Student: The target is a bacterial HTH arsR-type domain-containing protein, with this sequence: MDQPTVIKVTKALADPTRFGILQAIATHGEQCCGDLAKQFPITQATCSQHLKILAEASLVTMRREGQFNYYTFVPGTFESYQQALSESFINTGISTGSSHLS

The starting nanobody, numbered sequentially along its chain, is: QVQLQESGGGLVQAGGSLRLSCAVSGSISRIYAMGWYRQAPGKQREFVASILDNGRTVYRDSVKGRFTISRDNAKNTVYLQMNSLKPEDTAVYYCNAAAYSDSYGPILESYWGQGTQVTVSS

Tutor: All structures and binding outcomes here come from computation, not measurement.

Student: What does Thr57→Ile do in the nanobody's CDR2?

Tutor: Predicted binding is essentially unchanged. Neither side chain holds a steady contact with the target. Elsewhere, binder Arg56 picks up target Ser80 and binder Tyr104 picks up target Arg64, without evident benefit. The starting design remains the baseline.

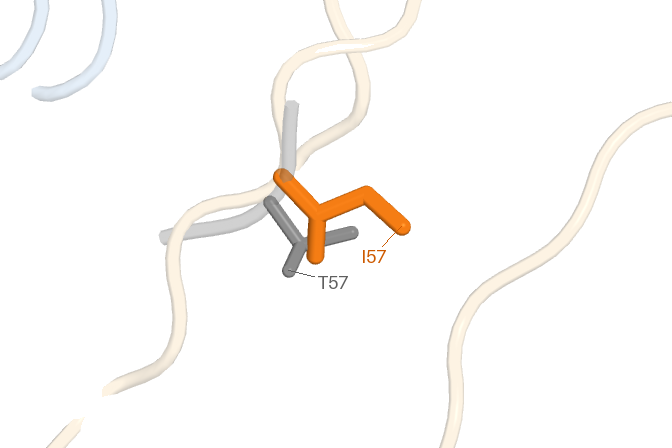
Thr57→Ile, with the old side chain gray and the new one orange; target residues, blue in these close-ups, are too distant to appear here. In every panel, a dashed line is a polar contact in that particular model; the description keeps to bonds found in a majority of the models.

Student: And Ser110→Gln, in CDR3?

Tutor: That candidate is predicted to bind far worse, and it has no reliable pose. Ser110 hydrogen-bonds to target Thr61, while its backbone pairs with that of Met62 in a target strand. Glutamine can also hydrogen-bond, but is probably too long to fit where the backbones meet. Serine stays.

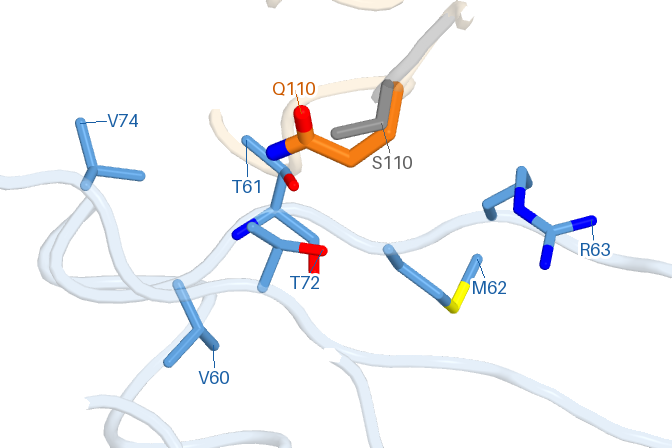
Ser110→Gln laid onto the earlier pose, near target Thr61, Met62 and Arg63.

Student: What about Leu52→His, in CDR2?

Tutor: It is predicted to destabilize the complex severely, leaving no convincing arrangement of the two chains. Leu52 rests against Gly76 in a target helix. Glycine has no side chain, so a neighbor can lie close to the helix backbone, and a rigid, polar ring may suit that spot poorly. Leucine is kept.

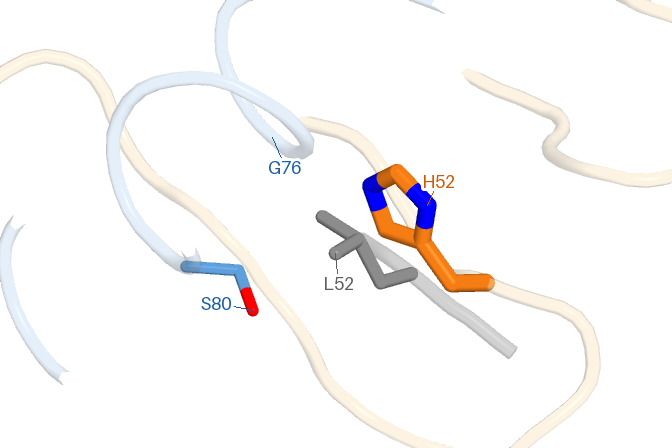
Leu52→His beside target Gly76 and Ser80.

Student: How does Tyr32→Arg fare in CDR1?

Tutor: Predicted binding is greatly reduced. Tyr32 lies against target Val74 and hydrogen-bonds to target Thr77. Arginine can donate hydrogen bonds too, but it puts a flexible, charged chain in place of the aromatic ring. That may be the problem, though there is no trustworthy pose to inspect. The baseline stands.

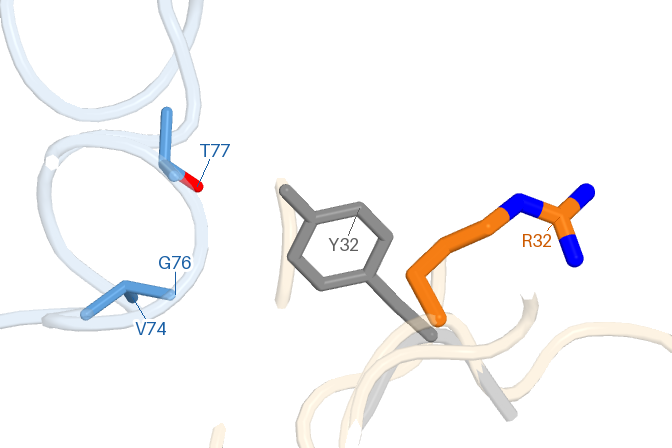
Tyr32→Arg with target Val74, Gly76 and Thr77.

Student: What happens with Arg56→Leu, in CDR2?

Tutor: This change is predicted to boost binding. Arg56 leans on target Glu79 and Gln83, forming a salt bridge with the first and a hydrogen bond with the second. Leucine gives up both bonds and settles against Glu79 and Ser80 on the same helix. Exposed salt bridges often contribute little because water competes for the charges, so compact nonpolar packing may be worth more here. This candidate becomes the baseline.

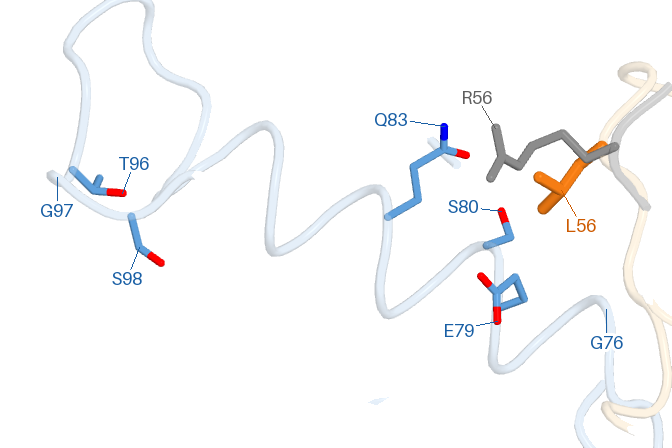
Arg56→Leu near target Glu79, Ser80 and Gln83.

Student: And Tyr100→Phe, in CDR3?

Tutor: Predicted binding stays about level. Tyr100 has no persistent target contact, and phenylalanine only grazes target Ser58, so the missing hydroxyl seems to matter little. The change is not carried forward.

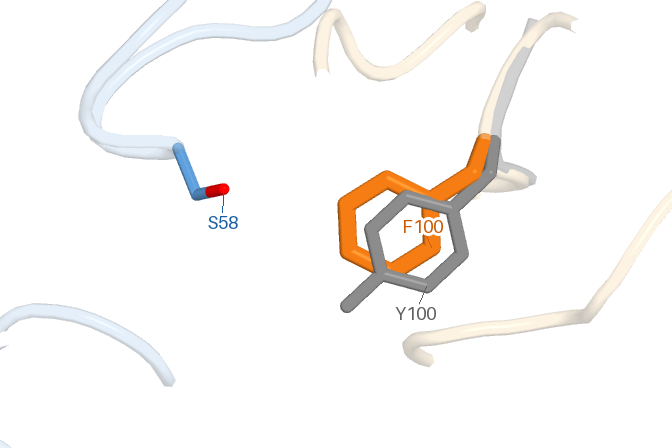
Tyr100→Phe near target Ser58.

Student: What does Tyr32→Arg do now that Leu56 is present?

Tutor: Again it is predicted to diminish binding sharply, with no dependable pose. In this baseline Tyr32 still hydrogen-bonds to target Thr77. The same result in both backgrounds suggests that arginine is a poor substitute here, so tyrosine stays.

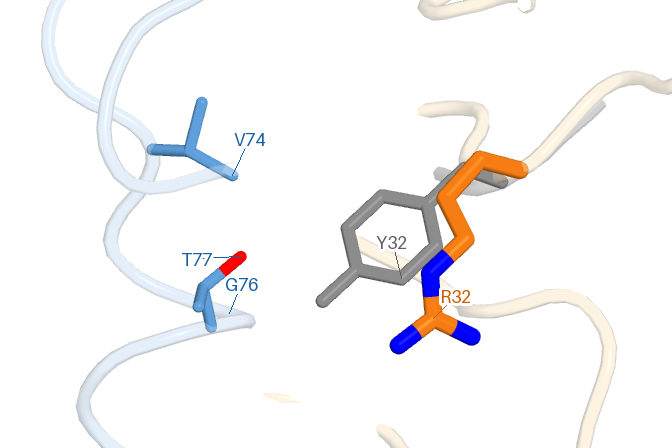
Tyr32→Arg in the Leu56 background, with target Val74, Gly76 and Thr77.

Student: How about Leu108→Pro, in CDR3?

Tutor: The candidate is predicted to bind worse. Like leucine, proline touches target Ser58 and Thr61 and makes a backbone hydrogen bond with target Met62. Binder Tyr100 even gains a hydrogen bond to target Ser58, and binder Tyr104 packs against target Arg64, so the contacts don't explain the loss. Proline restricts the backbone and lacks an amide hydrogen, which might disfavor this stretch of loop. Leu108 is retained.

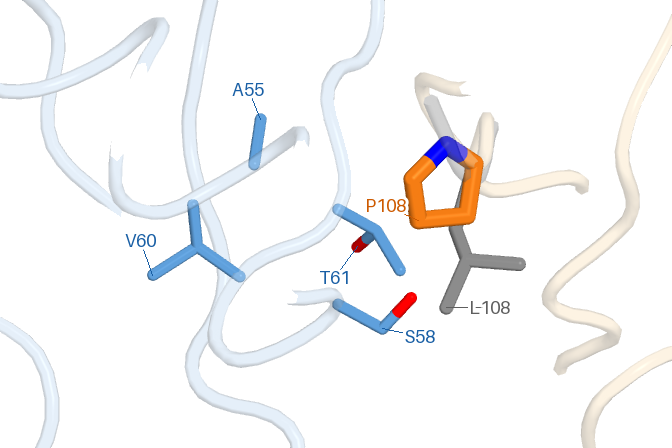
Leu108→Pro among target Ala55, Ser58, Val60 and Thr61.

Student: What comes of Tyr32→Trp/Tyr100→Phe/Tyr104→Glu/Glu109→Met?

Tutor: Together they are predicted to stabilize the complex. Trp32 keeps the hydrogen bond to target Thr77, and its larger ring spreads over target Met1, Ser58 and Thr77. Met109 nestles against target Met62, a nonpolar partner that Glu109 only brushes. Phe100 just reaches target Ser58. Glu104 has no steady contact in this model, giving up tyrosine's packing with target Met62 and hydrogen bond to target Arg64.

Nearby, binder Ile107 shifts from target Ala55 to Met62, and binder Leu108 adds a backbone hydrogen bond to Ala55, while framework Gln44 loses touch with target His28. Broader nonpolar contact is a plausible reason for the gain, but no single change can take the credit. All four enter the baseline.

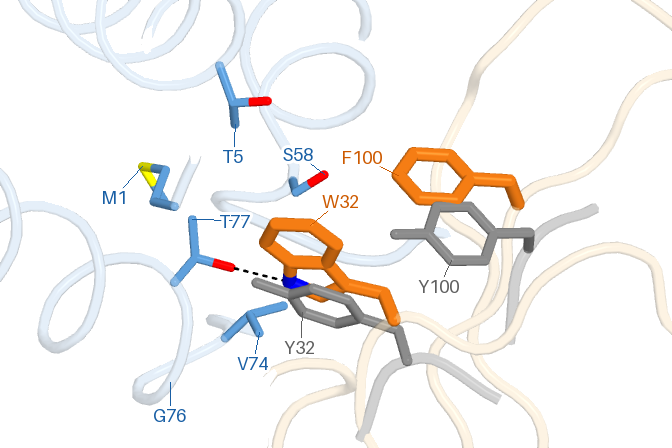
Tyr32→Trp and Tyr100→Phe, with target Met1, Thr5, Ser58 and Thr77.

Student: What is the effect of Leu56→Ser?

Tutor: Predicted binding is reduced. Leucine's packing against target Glu79 and Ser80 disappears, and serine makes only a glancing contact with target Gln83. Binder Trp32 also loses target Met1. Serine is probably too small and polar to cover this patch of helix, and the baseline keeps leucine.

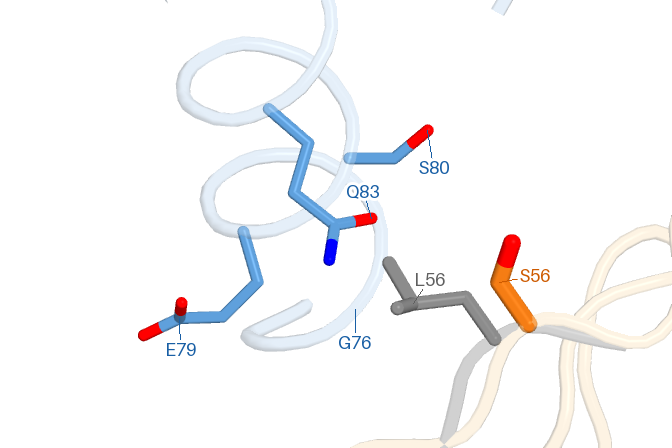
Leu56→Ser beside target Glu79, Ser80 and Gln83.

Student: And Leu56→Lys?

Tutor: It is predicted to diminish binding. Lysine lies along target Glu79 and hydrogen-bonds to target Gln83, much as arginine does, but misses target Ser80. With arginine, serine and lysine each trailing leucine, nonpolar coverage appears more useful here than a positive charge, despite the nearby glutamate. Leu56 stays.

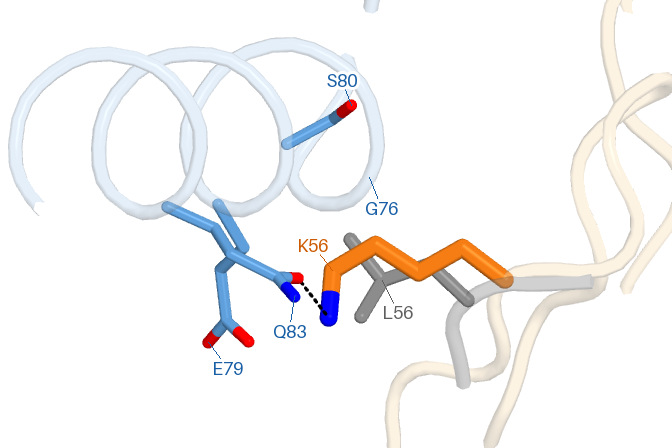
Leu56→Lys beside target Glu79, Ser80 and Gln83.

Student: What about Leu52→Met?

Tutor: The candidate is predicted to bind about as well as the baseline. Methionine covers target Gly76 just as leucine does. Binder Gln44 regains target His28, while binder Trp32 loses its packing against target Thr77. Set beside histidine, this suggests that the position accepts flexible nonpolar side chains of roughly leucine's size. The baseline is unaltered.

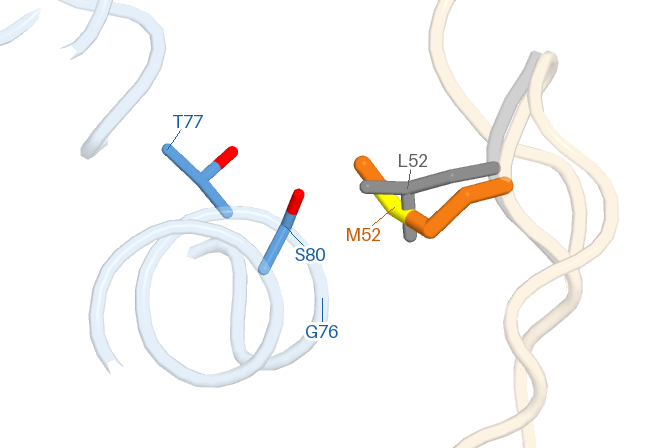
Leu52→Met with target Gly76, Thr77 and Ser80.

Student: How does Leu52→Ser/Leu56→Asp/Ile107→Leu/Leu108→Phe turn out?

Tutor: Predicted binding falls steeply, and no credible pose emerges. Ser52 and Asp56 remove the nonpolar side chains facing the target helix, and aspartate brings a negative charge toward target Glu79. In CDR3, the changes reshape position 107, which touches target Met62, and enlarge position 108, which sits against target Ser58 and Thr61. Any of these could contribute, and none is kept.

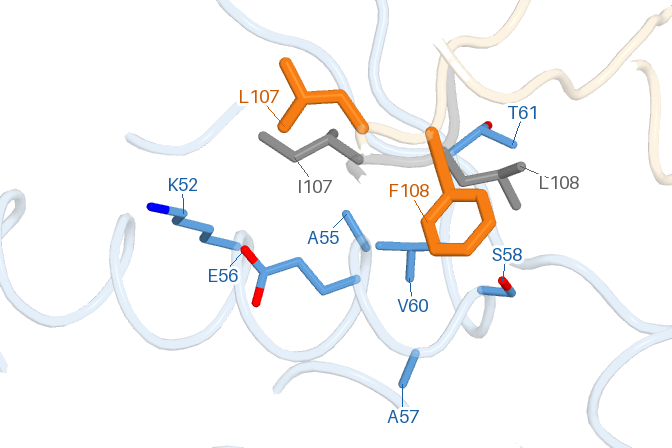
Ile107→Leu and Leu108→Phe laid onto the earlier pose, near target Ala55, Glu56, Ser58 and Thr61.

Student: What does Ser110→Ala do?

Tutor: Predicted binding is improved. Alanine loses serine's hydrogen bond to target Thr61, but still packs against that residue and keeps the backbone pairing with target Met62. Binder Ile107 gains contacts with target Ala55 and Glu56, while binder Val58 loses target Glu79. Given the glutamine result, small size seems to matter more here than a polar group. Ala110 joins the baseline.

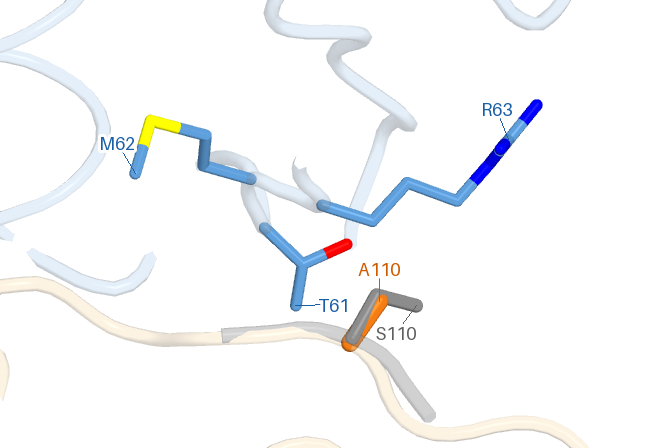
Ser110→Ala against target Thr61, Met62 and Arg63.

Student: And Trp32→Ser/Leu56→Lys/Phe100→Asn/Met109→Val?

Tutor: That combination is predicted to destabilize the complex greatly, and its placement on the target is uncertain. Ser32 removes the ring that spans target Met1, Thr5, Ser58 and Thr77. Val109 offers less reach toward target Met62, and Asn100 replaces a ring that only skims target Ser58. Lys56 is unfavorable alone in the earlier baseline, but the shares of this larger loss cannot be separated. The baseline holds.

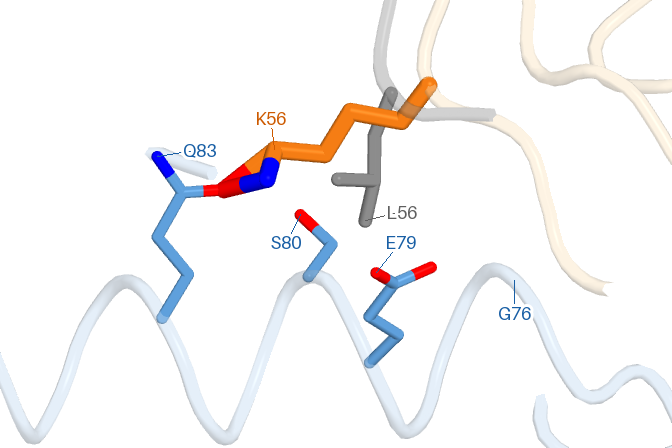
Leu56→Lys, one of the four changes, near target Glu79, Ser80 and Gln83.

Student: What about Leu52→Glu/Leu56→Met/Pro106→Arg/Ala110→Asp?

Tutor: This candidate is predicted to bind much worse, without a well-defined pose. Glu52 puts a charge where leucine covers target Gly76, and Asp110 puts another beside the backbone pairing with target Met62. Either could be costly to shield from water. Arg106 replaces a rigid proline that rests on target Glu56, while Met56 remains nonpolar. Their individual effects are unresolved, and all four are dropped.

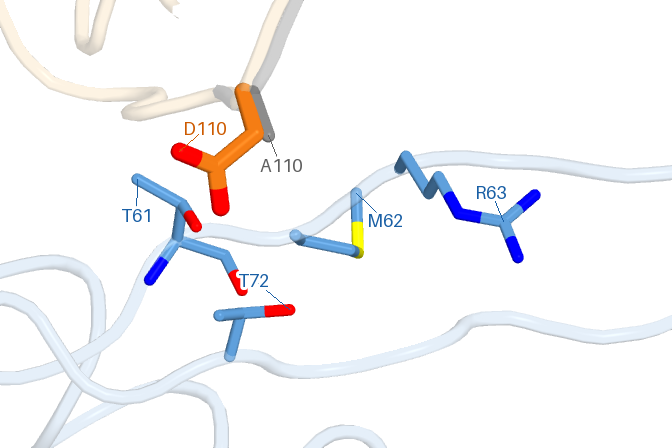
Ala110→Asp laid onto the earlier pose, near target Thr61, Met62, Arg63 and Thr72.

Student: Which design is best overall?

Tutor: The one carrying Tyr32→Trp/Arg56→Leu/Tyr100→Phe/Tyr104→Glu/Glu109→Met/Ser110→Ala. It is predicted to bind far better than the start, with a confidently modelled interface. Its sequence is: QVQLQESGGGLVQAGGSLRLSCAVSGSISRIWAMGWYRQAPGKQREFVASILDNGLTVYRDSVKGRFTISRDNAKNTVYLQMNSLKPEDTAVYYCNAAAFSDSEGPILMAYWGQGTQVTVSS

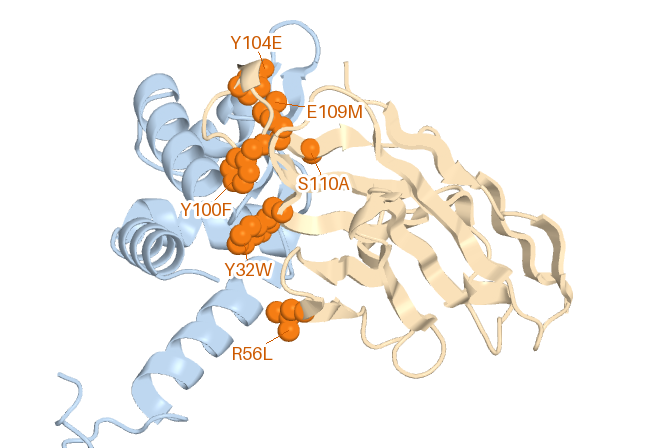
The final complex, with the target pale blue, the binder pale orange and the side chains that differ from the start shown as orange spheres.

Student: So what does this target want from a binder?

Tutor: The predictions favor a CDR3 that pairs its backbone with target Met62 through Leu108 and a small residue at 110, preferably alanine. Binder Ile107 and Met109 add nonpolar packing around that methionine. At binder position 32, they favor an aromatic ring that can hydrogen-bond to target Thr77. In CDR2, they favor leucine or methionine at 52 over target Gly76, and leucine at 56 against target Glu79 and Ser80.

The final model also has framework Phe47 against target Pro75, and salt bridges from binder Arg45 to target Glu30 and from binder Glu104 to target Arg64, though no candidate isolates their value. The single changes at binder positions 57 and 100 make little difference.

The predictions argue against arginine at 32, histidine at 52, serine or a positive charge at 56, proline at 108 and a long side chain such as glutamine at 110. At positions 56 and 110, they favor a well-fitting nonpolar side chain even at the cost of a hydrogen bond.